# Side-chain swaps in a nanobody directed at MarR

The target is the multiple antibiotic resistance protein MarR from Candidatus Venteria ishoeyi: MIVHIMHTGHLLDNKVSTMLKEFAITHVQFNILKVLEAAHPEPLSVGEIKHGVLFSNSDVTRIIDRLVNKKLVERELCPNNRRKMDIKMSSDGFELLKRIAPKLTETFDDYYERNISDKDAQNIISLLKKIKG

The starting binder is a nanobody of 121 residues: QVQLQESGGGLVQAGGSLRLSCAASGRILNLLQMGWYRQAPGKERELVATIGNYGGTRYADSVRGRFTIARDNAKNTVYLQMNSLNPEDTAVYYCNAELYDPSGEGSNDYWGQGTQVTVSS

Predicted structure:
């Protein structure tokens, strides 16, 4: 059971990463953009982003710096605390996610609809929740 | 805190259509999926449709082909288009957001207040 779950997770991560090459971003960069998208319009700190990512990654600050350099993310000093940084997605970041979304939908719908029924997908989620606690 | 606000419920005749909306706000970290559930009087709450953070959609067998879930990520809003409604679709419809616990120990579910859908024959 455990090795099957770990290997399946790796294969799915590779599938997302391969598709994302077309958009010149990594999976962890994409995940940070999704965290910021979900929080919109609320800005997040670096610590909140690190807390929100799916994968443990010790170098979230460096990855955010790269997203700022790509103009996909904006970083500003907090108006009420100059020692705190507010992070939010730029308009270019939203447009990138808008272009990615149909590609992800096609990729996962082909994978799941051909191999896994909706009932079985719901059962898998239920069983994974028991494992995660 | 996450807050979910449903709208678009109401009274409709059988064969008709409704579009439900769910606006999400607050600090949404680590989103796994959003969805719609429903509860008819005297029945348990049941899944209607889900949409994953990466876009995958799932439907209950009873609504497949009639209902469509969609998300406008820029507005943080999830929609349920309900077509070919019948009286058995009468229920309170609840929006749900499921967030991953960053500790890796389970998940957190957030619920809206619900919106009534009534389908008359």
């Amino acid at each position: 059971m455990i090795v099957h779950i770990m290997h399946t997770g790796h294969l799915l991560d590779n599938k997302v990463s391969t598709m994302l090459k077309e958009f010149a971003i990594t999976h962890v960069q994409f995940n940070i953009l999704k965290v910021l998208e979900a929080a919109h319009p609320e800005p997040l700190s670096v610590g909140e982003i690190k807390h929100g990512v799916l994968f443990s990654n010790s170098d979230v600050t460096r990855i955010i710096d790269r997203l700022v350099n790509k103009k996909l993310v904006e970083r500003e000093l907090c108006p009420n605390n100059r020692r705190k940084m507010d992070i939010k997605m730029s308009s270019d970041g939203f447009e990138l996610l808008k272009r990615i979304a149909p590609k992800l939908t096609e990729t996962f719908d082909d994978y799941y609809e051909r191999n896994i029924s909706d009932k079985d997908a719901q059962n898998i989620i239920s069983l994974l929740k028991k494992i995660k606690g | 805190q996450v807050q979910l606000q449903e709208s678009g419920g109401g009274l409709v005749q059988a064969g008709g259509s409704l579009r439900l909306s769910c606006a999400a706000s607050g600090r949404i970290l680590n989103l796994l999926q959003m969805g719609w559930y429903r509860q008819a009087p005297g029945k348990e709450r049941e899944l209607v449709a889900t949409i994953g953070n990466y876009g995958g959609t799932r439907y209950a067998d009873s609504v497949r082909g009639r209902f469509t879930i969609a998300r406008d990520n820029a507005k943080n809003t999830v929609y349920l288009q309900m077509n070919s409604l019948n009286p058995e679709d009468t229920a309170v419809y609840y929006c749900n957001a499921e967030l991953y616990d960053p500790s890796g120990e389970g998940s957190n579910d957030y619920w809206g207040q619900g919106t009534q859908v009534t389908v008359s024959s």

The site is largely helical, combining hydrophobic target residues such as Phe30, Leu104 and Phe108 with charged ones such as Lys34, Asp118 and Lys129, and it takes in loop residues including Leu44 and Leu54. Numbering is sequential along each chain and follows no antibody scheme. All structures and binding effects are computational predictions, with no experiment behind them. Each step alters the baseline, meaning the best design so far.

## 1. Positions 29 and 58

If Leu29 to Ile and Arg58 to Tyr are introduced, the predicted verdict for binding is severe impairment. In the baseline, the binder's Leu29 rests on target Leu44, while its Arg58 lies against target Tyr112 and Ala121 and forms a salt bridge with Asp118. The variant cannot be placed reliably, so its failure has no clear structural explanation. Neither swap is kept.

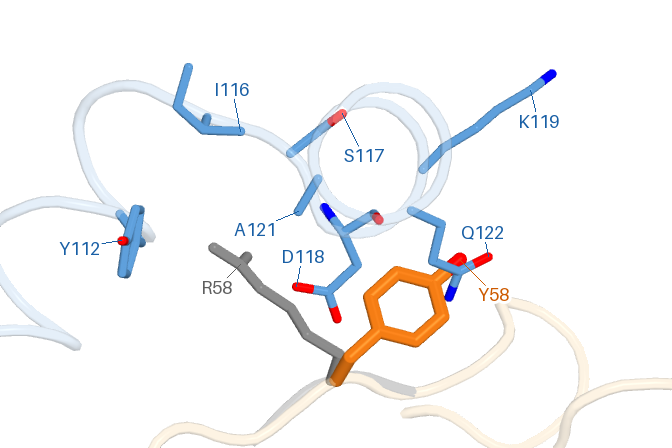
Arg58 to Tyr, overlaid on the baseline pose near target Tyr112, Asp118 and Ala121, with the old side chain gray, the new one orange and target residues blue. The close-ups each come from a single predicted structure, whose polar contacts are dashed; some don't hold up in repeat predictions, and the text doesn't count them.

## 2. Positions 27, 32, 53 and 54

Given Arg27 to Lys, Leu32 to Ile, Asn53 to Tyr and Tyr54 to Leu, the model expects greatly diminished binding. No dependable pose emerges, and the baseline stands. The binder's Tyr54 in CDR2 had touched target Val16, Phe30 and Leu104 and hydrogen-bonded to His27. Leucine lacks both ring and hydroxyl, a plausible cost, although the swaps also alter the binder's Arg27, which was paired with target Glu48.

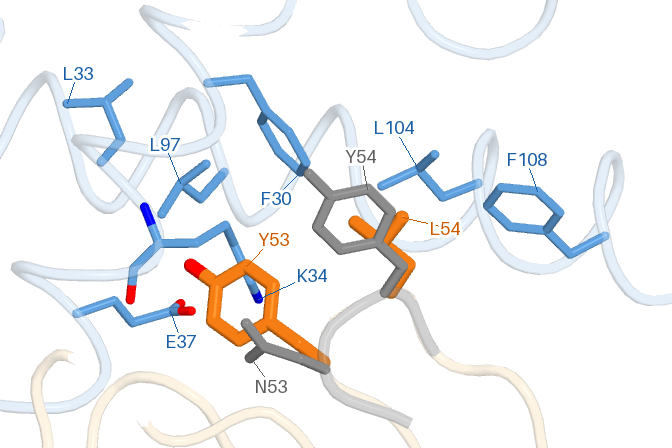
Tyr54 to Leu and Asn53 to Tyr, overlaid on the baseline pose near target Phe30, Lys34 and Leu104.

## 3. Positions 30, 53, 57 and 102

Setting Asn30 to Ile, Asn53 to Asp, Thr57 to His and Pro102 to Ser against the baseline gives a predicted tie. The new Ile30 meets target Gly52, Asp53 pairs with target Lys34, and His57 reaches target Thr105. However, Ser102 gives up proline's contact with target His51, and binder contacts with target Glu37, Asp118 and Gln122 lapse elsewhere. Gains and losses appear to cancel, and the baseline is retained.

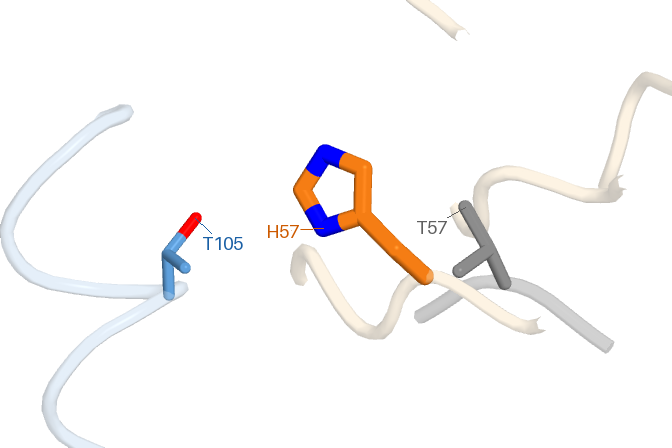
Thr57 to His, beside target Thr105.

## 4. Positions 31, 53, 54 and 55

Were the binder to take on Leu31 to Met, Asn53 to Ala, Tyr54 to Lys and Gly55 to Ile, the computed result would be a large loss of binding. With no trustworthy pose, the cause is uncertain. Lysine may bring a charge into the largely hydrophobic pocket that held the binder's Tyr54, and isoleucine may crowd a spot where glycine only grazed target Thr105. All four are dropped.

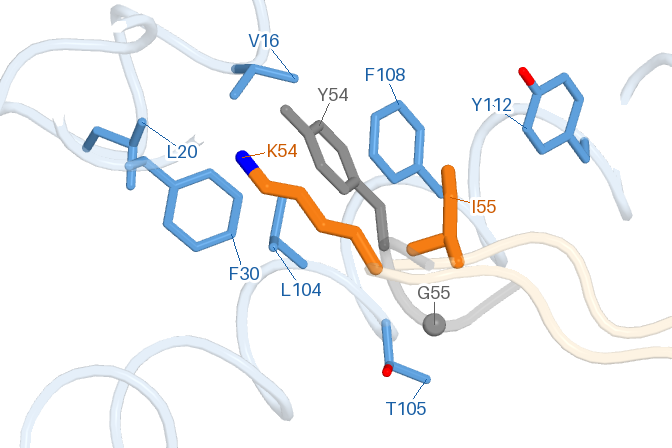
Tyr54 to Lys and Gly55 to Ile, overlaid on the baseline pose near target Phe30, Leu104 and Thr105.

## 5. Positions 56, 59, 104 and 106

With Gly56 to Arg, Tyr59 to Lys, Gly104 to Asp and Gly106 to Gln, the modelled grip on the target is far looser than before. The binder's Tyr59 and Gly106 had made backbone hydrogen bonds to target Asp118 and Lys132, respectively. Replacing three glycines could restrict the loops' shapes, but the variant yields no credible pose to confirm this and is set aside.

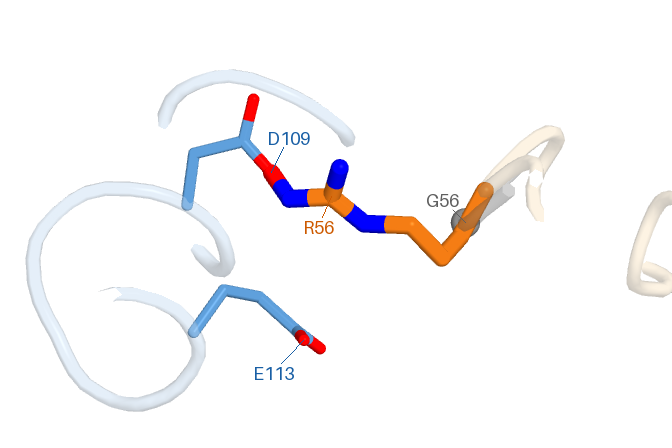
Gly56 to Arg, with target Asp109 and Glu113.

## 6. Positions 29, 56, 98 and 100

Together, Leu29 to Ile, Gly56 to Ile, Glu98 to Asp and Tyr100 to Leu help predicted binding. The binder's Ile29 adds target Ala39 to its contact with Leu44, and Ile56 settles against target Phe108, which glycine did not reach. Asp98 preserves the salt bridge to target Lys129, while Leu100 loses tyrosine's contact with target Leu54. The added hydrophobic packing plausibly outweighs the losses, though no swap can be credited alone. This variant becomes the baseline.

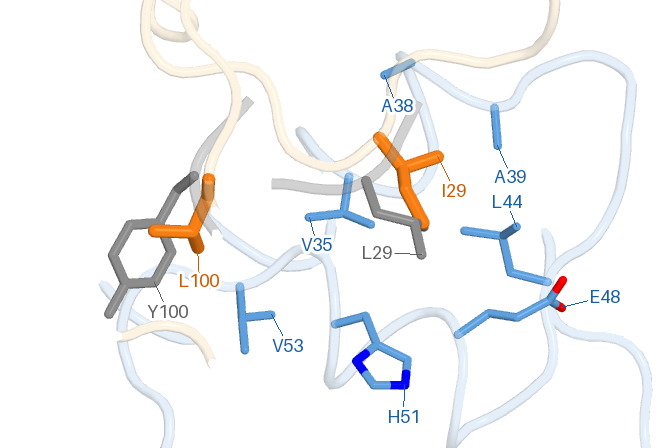
Leu29 to Ile and Tyr100 to Leu, with target Ala39, Leu44, His51 and Val53.

## 7. Positions 58 and 100

If Arg58 to Tyr and Leu100 to Asn are introduced, the predicted verdict is improvement. Where arginine lay against target Tyr112, Asp118 and Ala121, tyrosine hydrogen-bonds to Asp118 and rests on Ala121. The binder's Asn100 remains peripheral. Its framework residues Tyr37, Arg45 and Leu47 gain contacts with target Gln122, although Arg64 loses a salt bridge to target Asp118.

Both swaps are carried forward. The baseline now includes the pair that fared badly in step 1, so their effect evidently depends on the surrounding sequence.

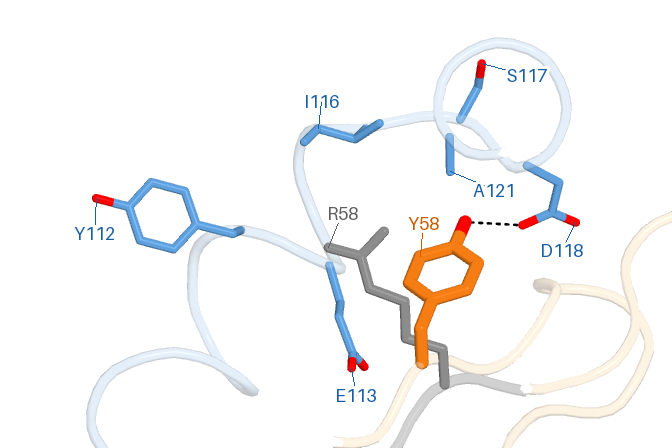
Arg58 to Tyr, with target Tyr112, Asp118 and Ala121.

## 8. Positions 56 and 100

Given Ile56 to Val and Asn100 to Glu, the model expects sharply diminished binding. Valine shortens a side chain that sits on target Leu104 and Phe108, while glutamate adds a charge beside target His51, Val53 and Leu54. Either could be unfavorable, but the variant has no reliable pose to distinguish them. The baseline is unchanged.

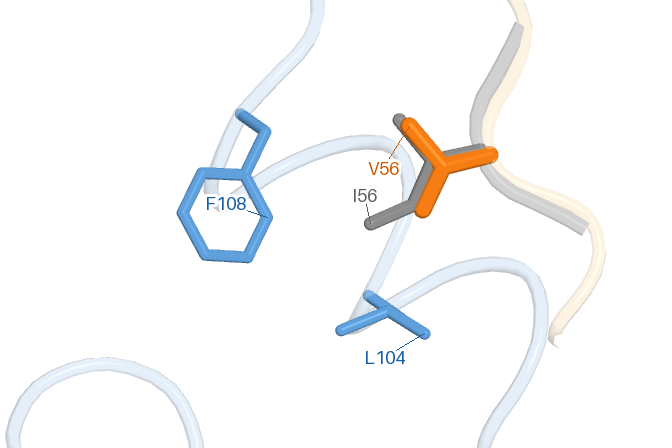
Ile56 to Val, overlaid on the baseline pose near target Leu104 and Phe108.

## 9. Positions 53, 56, 58 and 59

When Asn53 to Thr, Ile56 to Val, Tyr58 to Val and Tyr59 to Leu are compared with the baseline, the predicted advantage goes to the baseline, which stays. The binder's Val58 no longer holds target Asp118 or Ala121, probably because it is short and has no hydroxyl, and its Tyr54 loses a hydrogen bond to target Asn31. Val56 still reaches target Leu104 and Phe108, which makes Glu100 the likelier suspect in step 8.

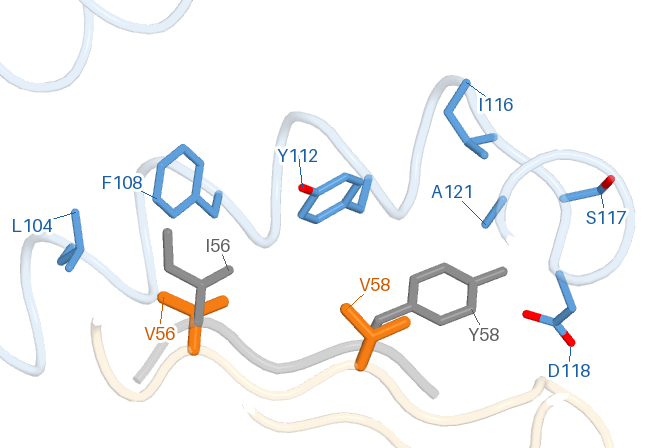
Tyr58 to Val and Ile56 to Val, with target Leu104, Phe108, Asp118 and Ala121.

## 10. Positions 27, 29, 54 and 56

Were the binder to take on Arg27 to Lys, Ile29 to Leu, Tyr54 to Lys and Ile56 to Leu, a large loss of binding would be expected. The model finds no convincing pose, and the swaps are discarded. Three preserve the general chemistry, whereas lysine removes a ring that lay among target His27, Phe30, Asn31, Lys34 and Leu104. Suspicion again falls on losing the binder's Tyr54, though it is never swapped alone.

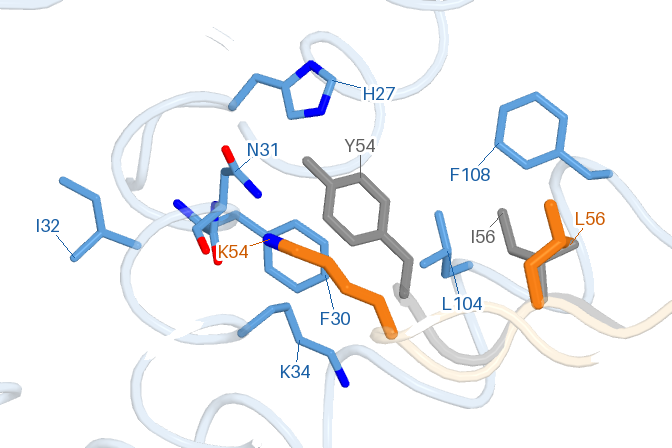
Tyr54 to Lys and Ile56 to Leu, overlaid on the baseline pose near target His27, Phe30 and Phe108.

## 11. Positions 28, 29, 56 and 109

With Ile28 to Phe, Ile29 to Glu, Ile56 to Val and Asp109 to Thr, the computed grip is much looser than before. The binder's Ile29 had nestled against target Ala39, Leu44 and Glu48, where a glutamate might be repelled. Threonine also cannot keep the salt bridge to target Lys129. Without a settled pose, neither explanation can be checked, and the baseline remains.

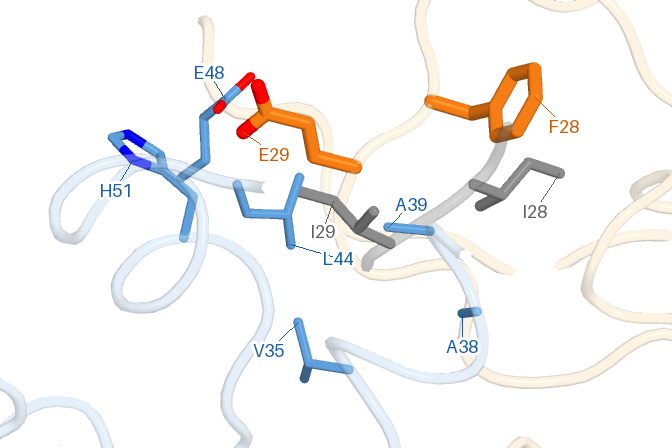
Ile29 to Glu and Ile28 to Phe, overlaid on the baseline pose near target Ala38, Leu44 and Glu48.

## 12. Positions 29, 56, 58 and 98

Combining Ile29 to Phe, Ile56 to Gly, Tyr58 to Arg and Asp98 to Glu badly hurts predicted binding. The pose shifts, and the binder's Phe29 retains only target Leu44. Gly56 leaves target Leu104 and Phe108 behind, Arg58 lacks tyrosine's hydrogen bond to target Asp118, and framework contacts with target Gln122 are lost. Glu98 still pairs with target Lys129, so lost packing seems the larger problem. Nothing is carried forward.

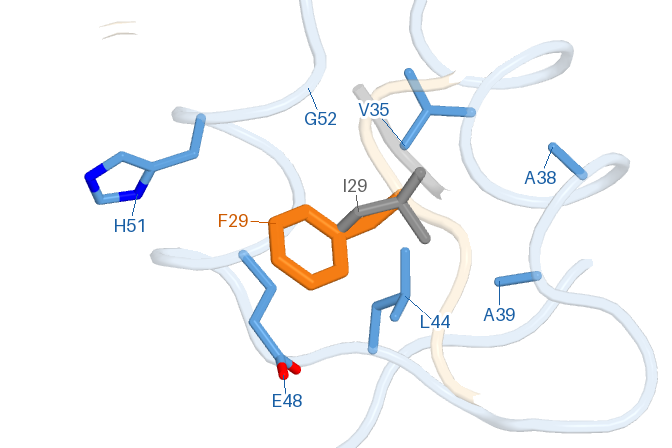
Ile29 to Phe, with target Ala39, Leu44 and Glu48.

## 13. Positions 28, 53, 98 and 109

If Ile28 to Val, Asn53 to Leu, Asp98 to Leu and Asp109 to Glu are introduced, the predicted verdict is impairment. The binder's Leu53 gains contact with target Lys34, and Glu109 maintains a salt bridge to target Lys129, but Leu98 forfeits its own. The binder's CDR1 also loses contact with target Ala39. These losses may outweigh even a new bridge from binder Arg64 to target Glu113, and the variant is dropped.

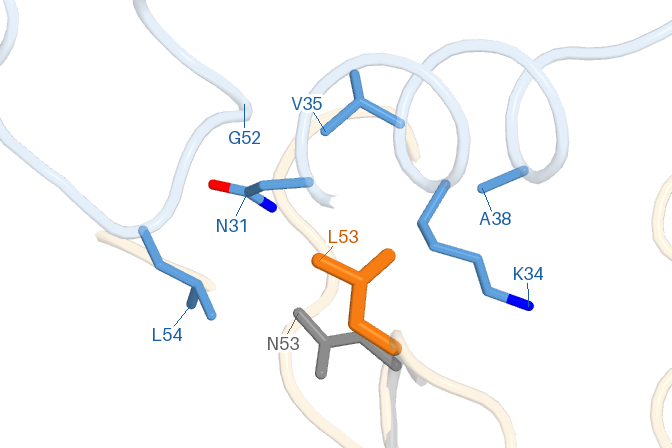
Asn53 to Leu, with target Asn31, Lys34 and Leu54.

## 14. Positions 32 and 100

Given Leu32 to Ile and Asn100 to Leu, the model expects essentially unaltered binding. The binder's Leu100 now lies against target Gly52 and Leu54, while Ile32 stays marginal. Its Asp98 switches from target Lys129 to Lys132, and its Tyr54 loses the hydrogen bond to target Asn31. These changes seem to balance, so the baseline holds.

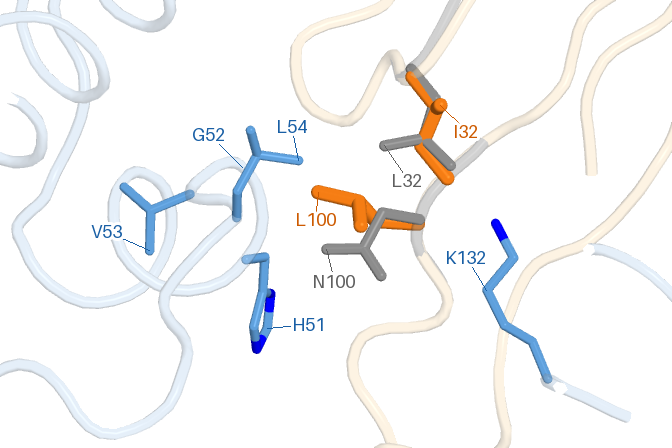
Asn100 to Leu and Leu32 to Ile, with target Gly52, Leu54 and Lys132.

## 15. Positions 53, 100, 105 and 109

When Asn53 to Ala, Asn100 to Leu, Glu105 to Arg and Asp109 to Ser are compared with the baseline, the predicted advantage goes to the variant. The binder's Leu100 again meets target Gly52 and Leu54, while Ala53 and Arg105 only brush the target. Ser109 gives up a salt bridge to target Lys129, but Asp98 keeps its own. Since Leu100 also featured in a tie, the contacts do not fully explain the gain. All four swaps are kept.

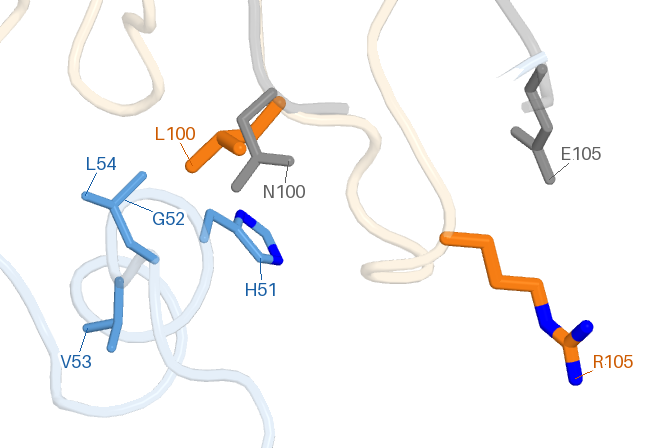
Asn100 to Leu and Glu105 to Arg, with target His51, Gly52, Val53 and Leu54.

## What the predictions favor

The best design accumulates steps 6, 7 and 15, has a confidently modelled interface, and is predicted to bind far better than the start.

Its sequence is: QVQLQESGGGLVQAGGSLRLSCAASGRIINLLQMGWYRQAPGKERELVATIGAYGITYYADSVRGRFTIARDNAKNTVYLQMNSLNPEDTAVYYCNADLLDPSGRGSNSYWGQGTQVTVSS

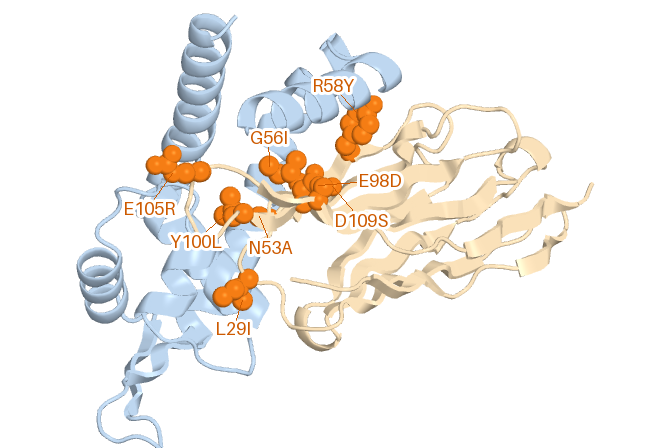
The final complex, with the target pale blue, the binder pale orange and side chains that differ from the start as orange spheres.

The predictions favor an interface centered on CDR2. Binder position 54 suits tyrosine, whose ring lies against target Phe30 and Leu104 while it hydrogen-bonds to His27. Position 56 suits a branched hydrophobic residue, with isoleucine on target Leu104 and Phe108. In that setting, position 58 suits another tyrosine, spanning target Tyr112, Asp118 and Ala121.

Around this core, the favored binder has Arg27 and Ile29 by target Ala39, an acid at 98 facing target Lys129, and framework residues Tyr37, Arg45 and Leu47 against target Gln122. Leucine at binder position 100 fits target Gly52 and Leu54, though asparagine is tolerated.

The predictions argue against replacing the binder's Tyr54, placing glutamate at 29 or 100, returning 56 to glycine, shortening 58 to valine, or removing the acid at 98. Because every step combines swaps, these preferences remain inferences that depend on context.